The target is a PUM-HD domain-containing protein from Pentapetalae.

Target sequence: MKLASSGGEPCIKKFLEYDIIPELFKMMQSTIAELQDSAYTTLHQMLFGNGGVLILQRILQMGIIERLAHSIDSSKSMKTREVNVHCVLDIVELGNKACLERMFSLQLVEKLVSIEKASGGSGETLVGLLKGMDRCKNLSTAERRVMKQQVVRKVRATLKGYKFEAQILAAVDACVSEGSKGASSSASGRRRK

Starting antibody Fv, numbered sequentially along each chain: VH: EVQLQQSGPELVRPGASMKISCKASGYNFTSHYMNWVKQSHGKNLEWIGLIQPDFDIASYNQKFKGKATLTVDKSSSTAYMELLSLTSEDSAVYYCARGGDLFDRVGGLDYWGQGTTLTVSS VL: QAVVTQESALTTSPGETVTLTCRSSTGFVGDVNYVNWVQEKPDHLFTGLIGGNNKRVPGVPARFSGSLIGDKAALTITGAQTEDEAIYFCALVESRIVVFGGGTKLTVL

Here is the predicted structure of the unmutated complex.
């Protein structure tokens, strides 16, 4: 499972030709925790590497977002849940509007909030999600604004009563303001479109 | 106080390999990427790559693939860069520099090591 | 790959305000990318000043500020001091790739 980490775009194309991805998905469903952990860690390595965009189209067709949504809060392995969060963040950066809409329909934002609460966290993954959307080349400025507001709304609803509620809401609200280049108090002349 | 302490200067022969260490202190080593940077004559900076310490996953500038290998030892909070098949063109000062947060991935290059001078001569 | 361009040299005087710029050949800075600013002083002493376009590193004097102006990133030193004489690099970050500018030598006379 180290072939993708040692190569760039040509090595990833060879993986697609040899169809290693279906075997990876089979391991993701294993009842053996070590195999499941290894499968998701390999997925993260492939998405993190230089050829992640090429792999993404194939794995979306195979239902990776649905598998992540199921696994992120149902796996018994803490390692698997942690690496699944990184896979979600990778897909947010590499994906498009349809990817995010599918994640929303599967309640992935709410699941990330629940994991944050269960681990006693202060919002790092939620901030990471919003900032990842800022780095997504496949979202227009208008799409990014609307979808970030949807995330904040879902976070606000799910965080009610959590010990870091106010701190997390302040941080995610700041991410919406910061990332909206056309809506922020920019210095003179700062416009793209 | 965040500090990055690099290993000392090295004089090596062409064709050898060598490994530079970067020991981190003052923060949670696994919470940030670690970058490596080359500074050659003319003071130009070149980004070599970065490593995600939590999963030991590296990403490289294409120019340095096959030349540099990045690793970490989480138990000692130390990052390593190994340079292979050294030539005189590899003579430079090399730095580790703390990267952004693993989750928000924004920011970085905020704290730098003191540099490691590598001289490759016959 | 992006080419990142900075002024090669600027001269200022103590107490003056000076602005250094950082431009990308591939488009607007701050769209899907960001800039970090780094100071190099003699004997290879590097310190980070600004991360994520405008976030001052803890301990960096308030006279240093980062911003986005037009299609560029800018580092502004309000009330320059003689100790600010240094080389300033911008580092453009996009898709986990970092590209440095050529650096600006700031002289404070």
């Amino acid at each position: 499972m180290k072939l993708a980490s040692s190569g760039g775009e040509p090595c990833i194309k060879k993986f697609l030709e040899y169809d290693i991805i279906p075997e990876l998905f089979k391991m993701m469903q294993s009842t053996i925790a070590e195999l499941q952990d290894s499968a998701y860690t390999t997925l993260h390595q492939m998405l993190f590497g230089n050829g992640g965009v090429l792999i993404l189209q194939r794995i979306l067709q195979m239902g990776i977002i649905e598998r992540l949504a199921h696994s992120i809060d149902s796996s018994k392995s803490m390692k698997t849940r942690e690496v699944n969060v990184h896979c979600v963040l990778d897909i947010v950066e590499l994906g498009n509007k349809a990817c995010l809409e599918r994640m929303f329909s599967l309640q992935l934002v709410e699941k990330l909030v629940s994991i944050e609460k269960a681990s006693g966290g202060s919002g790092e993954t939620l901030v990471g999600l919003l900032k990842g959307m800022d780095r997504c080349k496949n979202l227009s400025t208008a799409e990014r604004r609307v979808m970030k507001q949807q995330v904040v709304r879902k976070v606000r609803a799910t965080l009610k009563g959590y010990k870091f509620e106010a701190q997390i809401l302040a941080a995610v609200d700041a991410c919406v303001s910061e990332g909206s280049k056309g809506a922020s108090s920019s210095a003179s002349g700062r416009r793209r479109k | 106080e965040v500090q990055l302490q690099q290993s000392g200067p090295e004089l090596v022969r062409p064709g050898a390999s060598m490994k530079i260490s970067c020991k981190a202190s003052g923060y949670n080593f696994t919470s940030h990427y670690m970058n490596w940077v080359k500074q050659s004559h003319g003071k130009n900076l070149e980004w070599i790559g970065l490593i995600q310490p939590d999963f030991d996953i590296a990403s490289y500038n294409q120019k340095f693939k096959g030349k540099a290998t990045l690793t970490v030892d989480k138990s000692s909070s130390t990052a390593y860069m190994e340079l292979l098949s050294l030539t005189s063109e590899d003579s430079a000062v090399y730095y580790c520099a703390r990267g952004g947060d693993l989750f928000d991935r924004v920011g970085g290059l905020d704290y730098w090591g003191q540099g490691t001078t590598l001289t490759v001569s016959s | 790959q992006a080419v990142v361009t900075q002024e090669s040299a600027l001269t200022t005087s103590p107490g003056e305000t000076v602005t250094l710029t950082c431009r990308s050949s591939t488009g607007f800075v701050g769209d899907v990318n960001y800039v970090n600013w780094v100071q190099e002083k003699p004997d290879h002493l590097f310190t980070g000043l600004i991360g994520g376009n405008n976030k001052r590193v803890p301990g960096v004097p308030a006279r240093f500020s980062g911003s986005l102006i037009g299609d560029k990133a800018a580092l502004t030193i309000t009330g320059a001091q003689t100790e600010d004489e240094a080389i300033y690099f911008c580092a453009l970050v996009e898709s986990r790739i970092v590209v440095f500018g050529g650096g600006t030598k700031l002289t404070v006379l």

All structures and binding effects here are computed estimates that only experiments could confirm.

Does heavy-chain D104H + light-chain D31Y make this antibody a better predicted binder? No, a far worse one. Heavy-chain D104 in CDR-H3 forms a salt bridge with target K131 and a backbone hydrogen bond to R135, while light-chain D31 in CDR-L1 pairs with target R192. The variant has no reliable modelled pose. Removing acids that face basic residues is a plausible cause, though neither edit can be blamed alone.

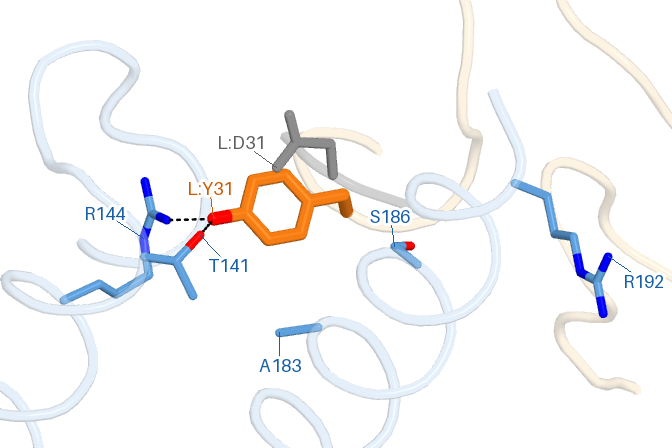
Light-chain D31Y near target R144, A183, S186 and R192, with the old side chain gray, the new one orange and target residues blue. Here and below, any dashes link polar atoms that lie close in one sampled model; a bond that most other predictions lack is treated as absent in the text.

Does the light-chain R96K variant hold on to the target more tightly? Seemingly not; its predicted grip loosens. This CDR-L3 arginine hydrogen-bonds to the backbone of target L47 and F48, packs against F48 and forms salt bridges with D90 and E93. Lysine keeps only the packing, probably because its single amino group cannot serve as many partners as arginine's broad guanidinium.

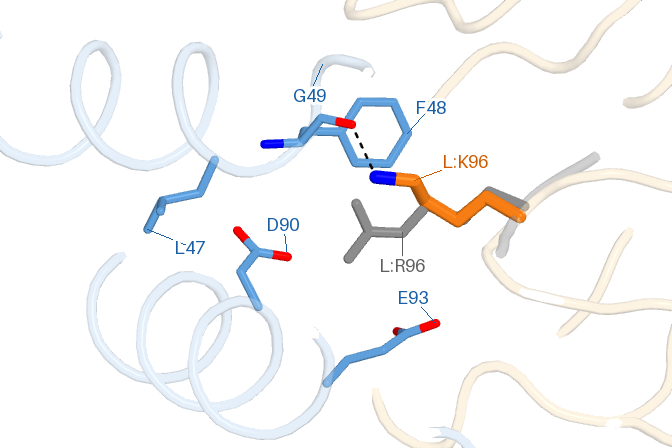
Light-chain R96K with target L47, F48, D90 and E93.

Assume heavy-chain I57L + light-chain V32L are introduced. Is binding predicted to drop? Yes, sharply. Heavy-chain I57 in CDR-H2 lies against target H44, Q45 and F48, and light-chain V32 in CDR-L1 against target R135 and K137. Both edits stay hydrophobic but give up branching next to the backbone. Shape may therefore matter, but with no dependable pose the contacts cannot explain the loss.

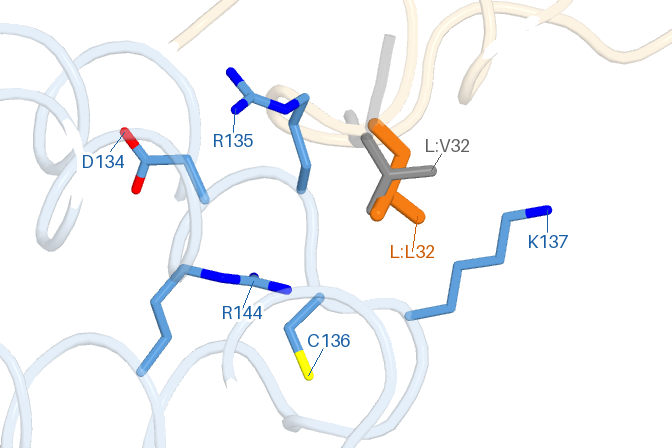
Light-chain V32L beside target R135, C136 and K137.

Is the antibody a worse binder after heavy-chain D104Y + V106K than the parent sequence is? Yes, it is predicted to bind far worse, and no convincing pose emerges. Tyrosine removes the acid that pairs with target K131. Heavy-chain V106 only grazes target K131 and R135, and a lysine there could bring repulsion to this basic patch.

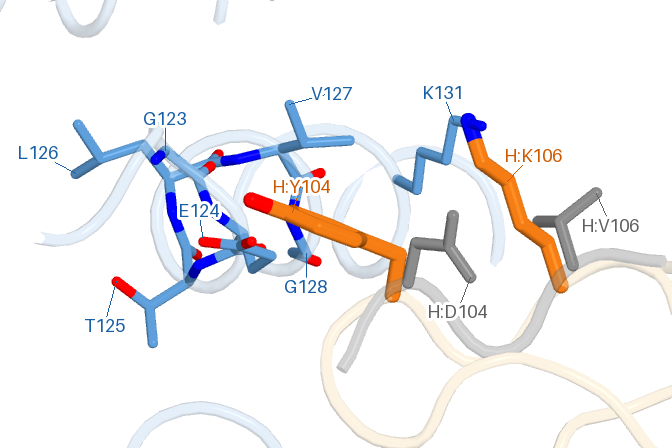
Heavy-chain D104Y + V106K laid onto the earlier design's pose, near target E124, G128 and K131.

Is the heavy-chain F103Y + light-chain V32T variant a stronger binder? Yes, stronger in the prediction, and it becomes the parent sequence. Heavy-chain F103 in CDR-H3 rests on target H86 and E124; tyrosine keeps these and adds V85 and T125. Light-chain T32 keeps valine's branched shape and its contacts with target R135 and K137. Nearby, heavy-chain R105 gains contacts with target H86 and L89. Both edits add a hydroxyl, which may suit these partly polar surfaces, but their shares cannot be separated.

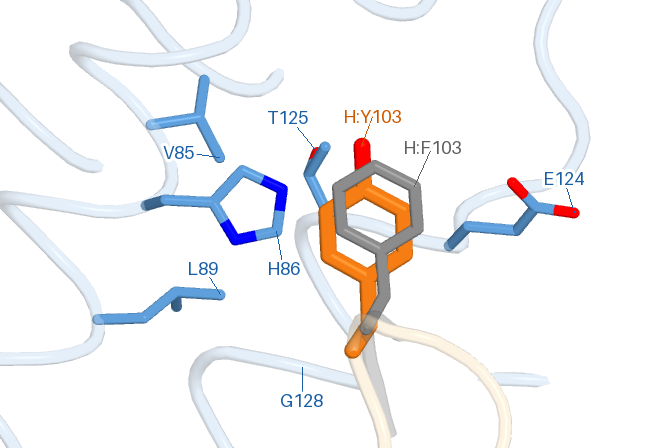
Heavy-chain F103Y with target V85, H86, E124 and T125.

Suppose heavy-chain Y103F + light-chain E94G are present. Does the antibody become a poorer binder? Yes, a poorer one is predicted, and the pose shifts. The restored phenylalanine touches the same target residues as tyrosine, whereas glycine in CDR-L3 gives up both packing and a salt bridge with target K137. That makes the lost glutamate the likelier cause, though it is not tested alone.

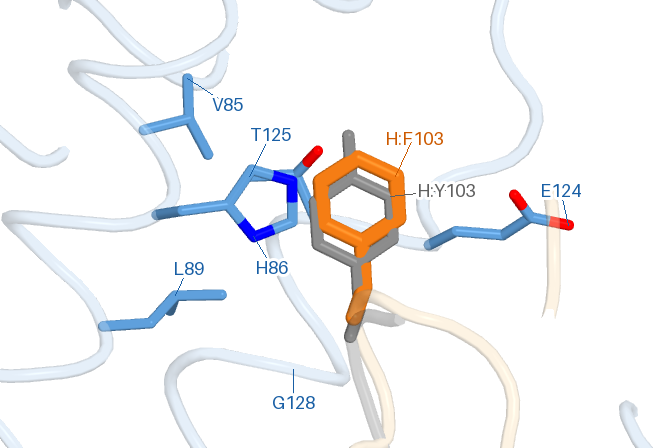
Heavy-chain Y103F with target V85, H86, E124 and T125.

Does heavy-chain A58T make this a better binder? Yes, it is predicted to, and the edit joins the parent sequence. Alanine at this CDR-H2 position has no lasting contact, while threonine brings a backbone hydrogen bond to target Q45, perhaps by settling the loop against that helix. Elsewhere, heavy-chain R105 trades its contacts with target H86 and L89 for a salt bridge with E93, so the benefit may not be purely local.

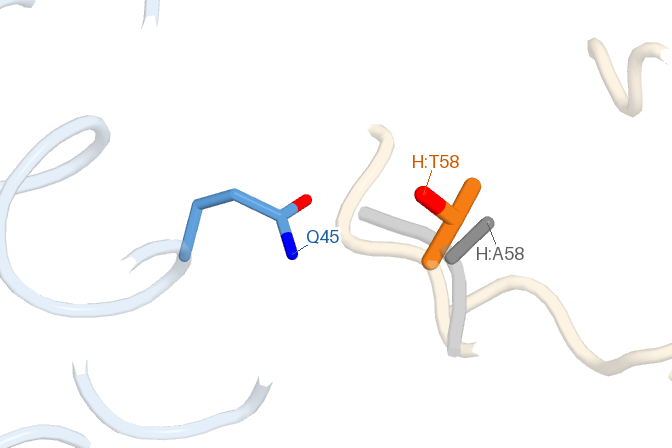
Heavy-chain A58T beside target Q45.

Does the heavy-chain I57H + light-chain T32W variant hold the target more tightly? Seemingly not; its modelled grip loosens greatly. Both new rings keep the old packing partners, and the histidine even hydrogen-bonds to the backbone of target T41. However, the pose moves, heavy-chain F55 leaves target K79, and heavy-chain R105 loses its salt bridge with target E93. The bulkier side chains may be accommodated at their neighbours' expense.

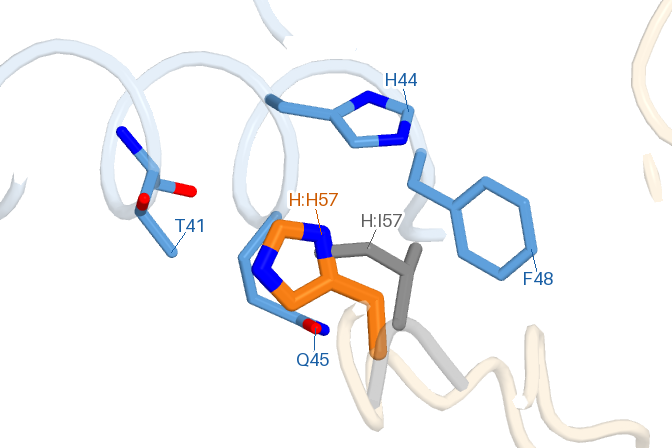
Heavy-chain I57H with target T41, H44, Q45 and F48.

Assume heavy-chain D54L + R105Y are introduced. Is binding predicted to drop? No, it is predicted to rise, and both edits pass into the parent sequence. Heavy-chain D54 in CDR-H2 sits near the like-charged target E82, which leucine merely brushes. Heavy-chain R105 in CDR-H3 pairs with target D90 and E93 but lies close to the positive R135. Tyrosine instead packs against target F48, E93 and R135 and hydrogen-bonds to the last two, while heavy-chain D104 gains a salt bridge with target R135. Relief of repulsion at both sites plausibly outweighs the lost salt bridges, though neither edit is isolated.

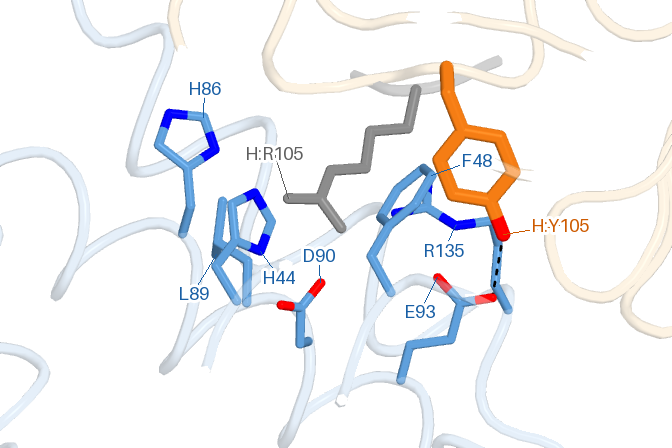
Heavy-chain R105Y among target F48, D90, E93 and R135.

Is the antibody a worse binder after heavy-chain Q52S + I57E than the parent sequence is? Yes, its computed binding is far worse. In CDR-H2, serine loses the glutamine's faint contact with target H44 and H86. Glutamate keeps the isoleucine's partners and hydrogen-bonds to target H44, but places a charge against F48, which may be costly. Heavy-chain T58 also loses its hydrogen bonds to target Q45.

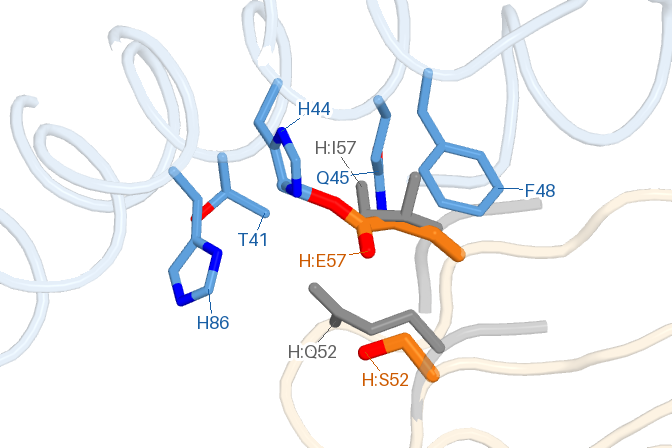
Heavy-chain I57E + Q52S with target H44, Q45, F48 and H86.

Is the light-chain G27R variant a stronger binder? No, it is predicted to bind about as well, and the edit is not kept. Neither residue at this CDR-L1 position makes lasting contact with the target, which probably explains why so large a chemical change matters so little.

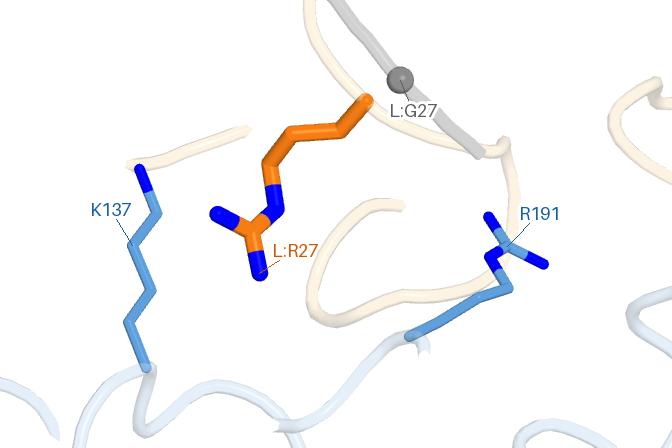
Light-chain G27R with target K137 and R191.

Suppose heavy-chain F55H + D104S are present. Does the antibody become a poorer binder? Yes, a poorer one according to the prediction. Heavy-chain F55 in CDR-H2 covers target K79, E82, V83 and H86, while the smaller, more polar histidine keeps only K79 and V83. Serine still touches target K131 and makes a backbone hydrogen bond to R135, but cannot form a salt bridge with either. Reduced packing and lost charge pairing could both contribute.

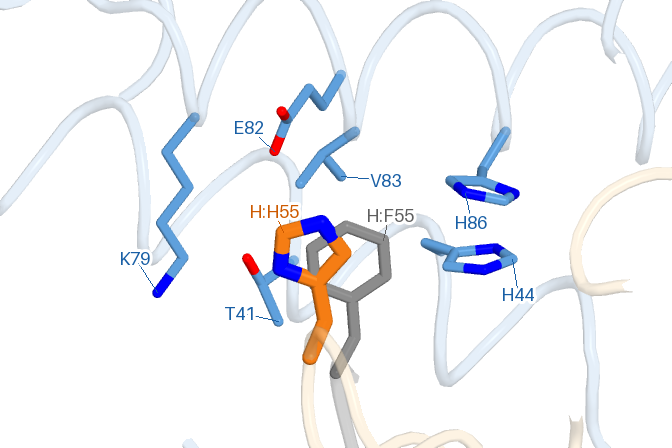
Heavy-chain F55H with target K79, E82, V83 and H86.

Does heavy-chain L50M make this a better binder? No, predicted binding is no different, and leucine stays. Both side chains pack against target F48 from CDR-H2, suggesting that either medium-sized hydrophobic residue will serve.

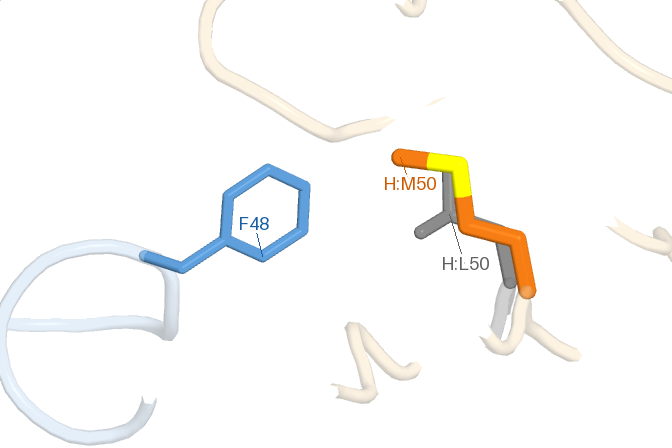
Heavy-chain L50M beside target F48.

Does the light-chain T26D + R96T variant hold the target more tightly? Seemingly not; its predicted grip is far looser, with no trustworthy pose. Light-chain T26 in CDR-L1 has no stable contact to lose, so suspicion falls mainly on light-chain position 96. A short, neutral threonine cannot replace arginine's salt bridges with target D90 and E93 and is unlikely to reach the backbone of L47 and F48.

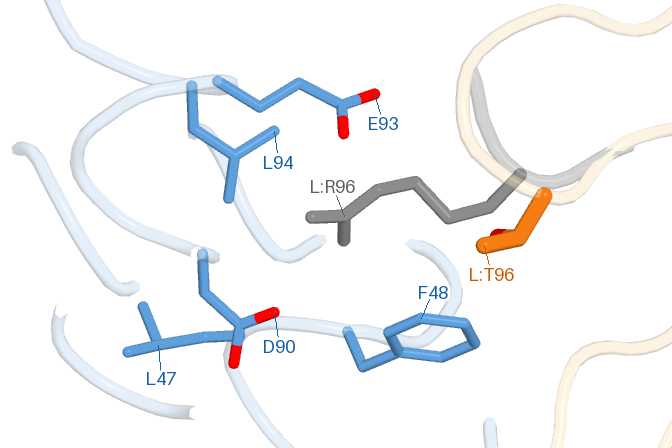
Light-chain R96T laid onto the earlier design's pose, with target L47, F48, D90 and E93.

Assume light-chain R96K is introduced into the current parent sequence. Is binding predicted to drop? No, it is predicted to stay about level, and arginine is retained. Lysine again loses the backbone hydrogen bonds and keeps the packing on target F48, but unlike in the earlier step it preserves the salt bridges with D90 and E93. Perhaps it reaches these acids more easily now that heavy-chain R105 no longer competes for them.

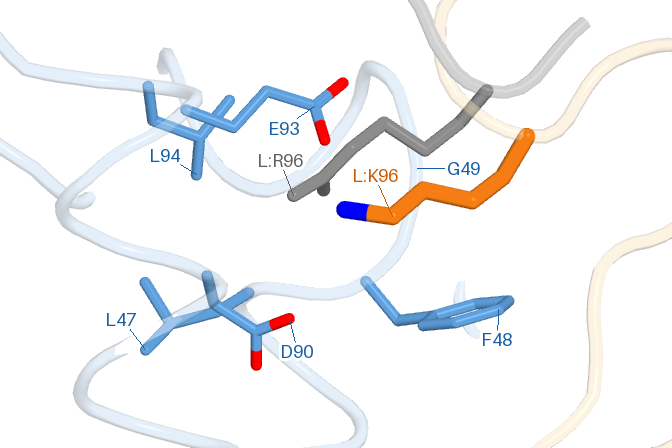
Light-chain R96K with target L47, F48, D90 and E93.

Is the antibody a worse binder after heavy-chain F55I + Y103Q than the parent sequence is? Yes, it is predicted to bind far worse, in a shifted pose. Isoleucine keeps target V83 and H86 but loses K79 and E82. Glutamine keeps target E124 and picks up V127, but leaves H86, L89 and T125. Removing both aromatic rings around target H86 probably takes away broad packing that these replacements cannot supply.

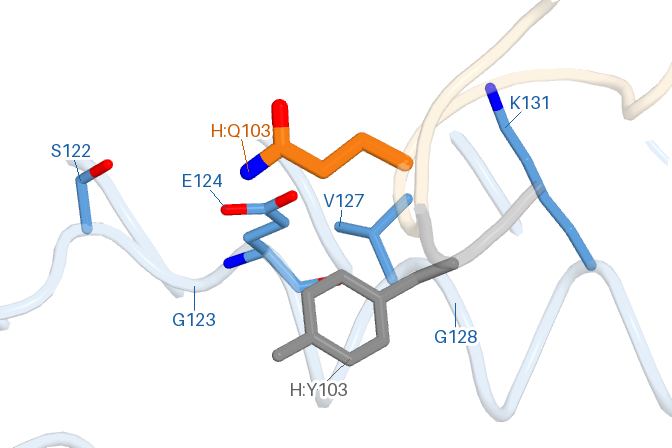
Heavy-chain Y103Q near target E124, V127 and K131, with the old binder laid onto the new pose.

The best design overall carries heavy-chain D54L + A58T + F103Y + R105Y and light-chain V32T. It is predicted to bind far better than the starting antibody, through a confidently modelled interface.

Final sequence: VH: EVQLQQSGPELVRPGASMKISCKASGYNFTSHYMNWVKQSHGKNLEWIGLIQPLFDITSYNQKFKGKATLTVDKSSSTAYMELLSLTSEDSAVYYCARGGDLYDYVGGLDYWGQGTTLTVSS VL: QAVVTQESALTTSPGETVTLTCRSSTGFVGDTNYVNWVQEKPDHLFTGLIGGNNKRVPGVPARFSGSLIGDKAALTITGAQTEDEAIYFCALVESRIVVFGGGTKLTVL

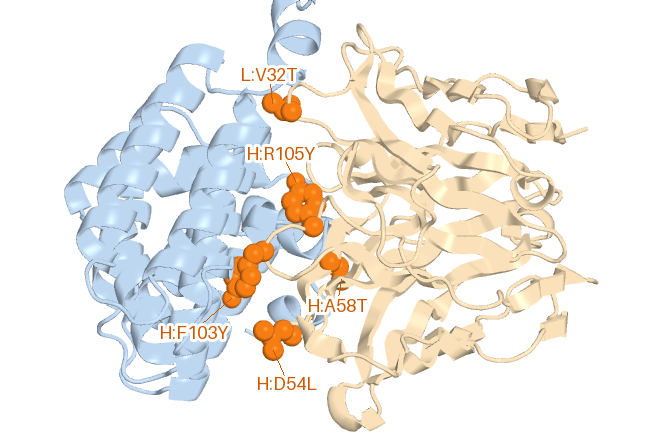
The whole final complex, with the target pale blue, the binder pale orange and side chains that differ from the start as orange spheres.

Against this target, the predictions favor hydrophobic cover for F48, supplied by heavy-chain Y33, I57 and leucine or methionine at 50, with heavy-chain T58 hydrogen-bonding to target Q45. They favor aromatic rings at heavy-chain 55 and 103 around target H86, and neutral residues at heavy-chain 54 and 105, where the starting charges sit near like charges on the target. Tyrosine at heavy-chain 105 can engage both target E93 and R135.

Well-matched charges are also favored: an acid at heavy-chain 104 for target K131 and R135, an acid at light-chain 94 for target K137, and a long basic side chain at light-chain 96 for target D90 and E93, with arginine the more dependable choice. Light-chain 32 appears to suit a small branched residue such as threonine. The predictions argue against removing these charges or rings, enlarging light-chain 32 or replacing heavy-chain I57, although most of those warnings rest on paired edits.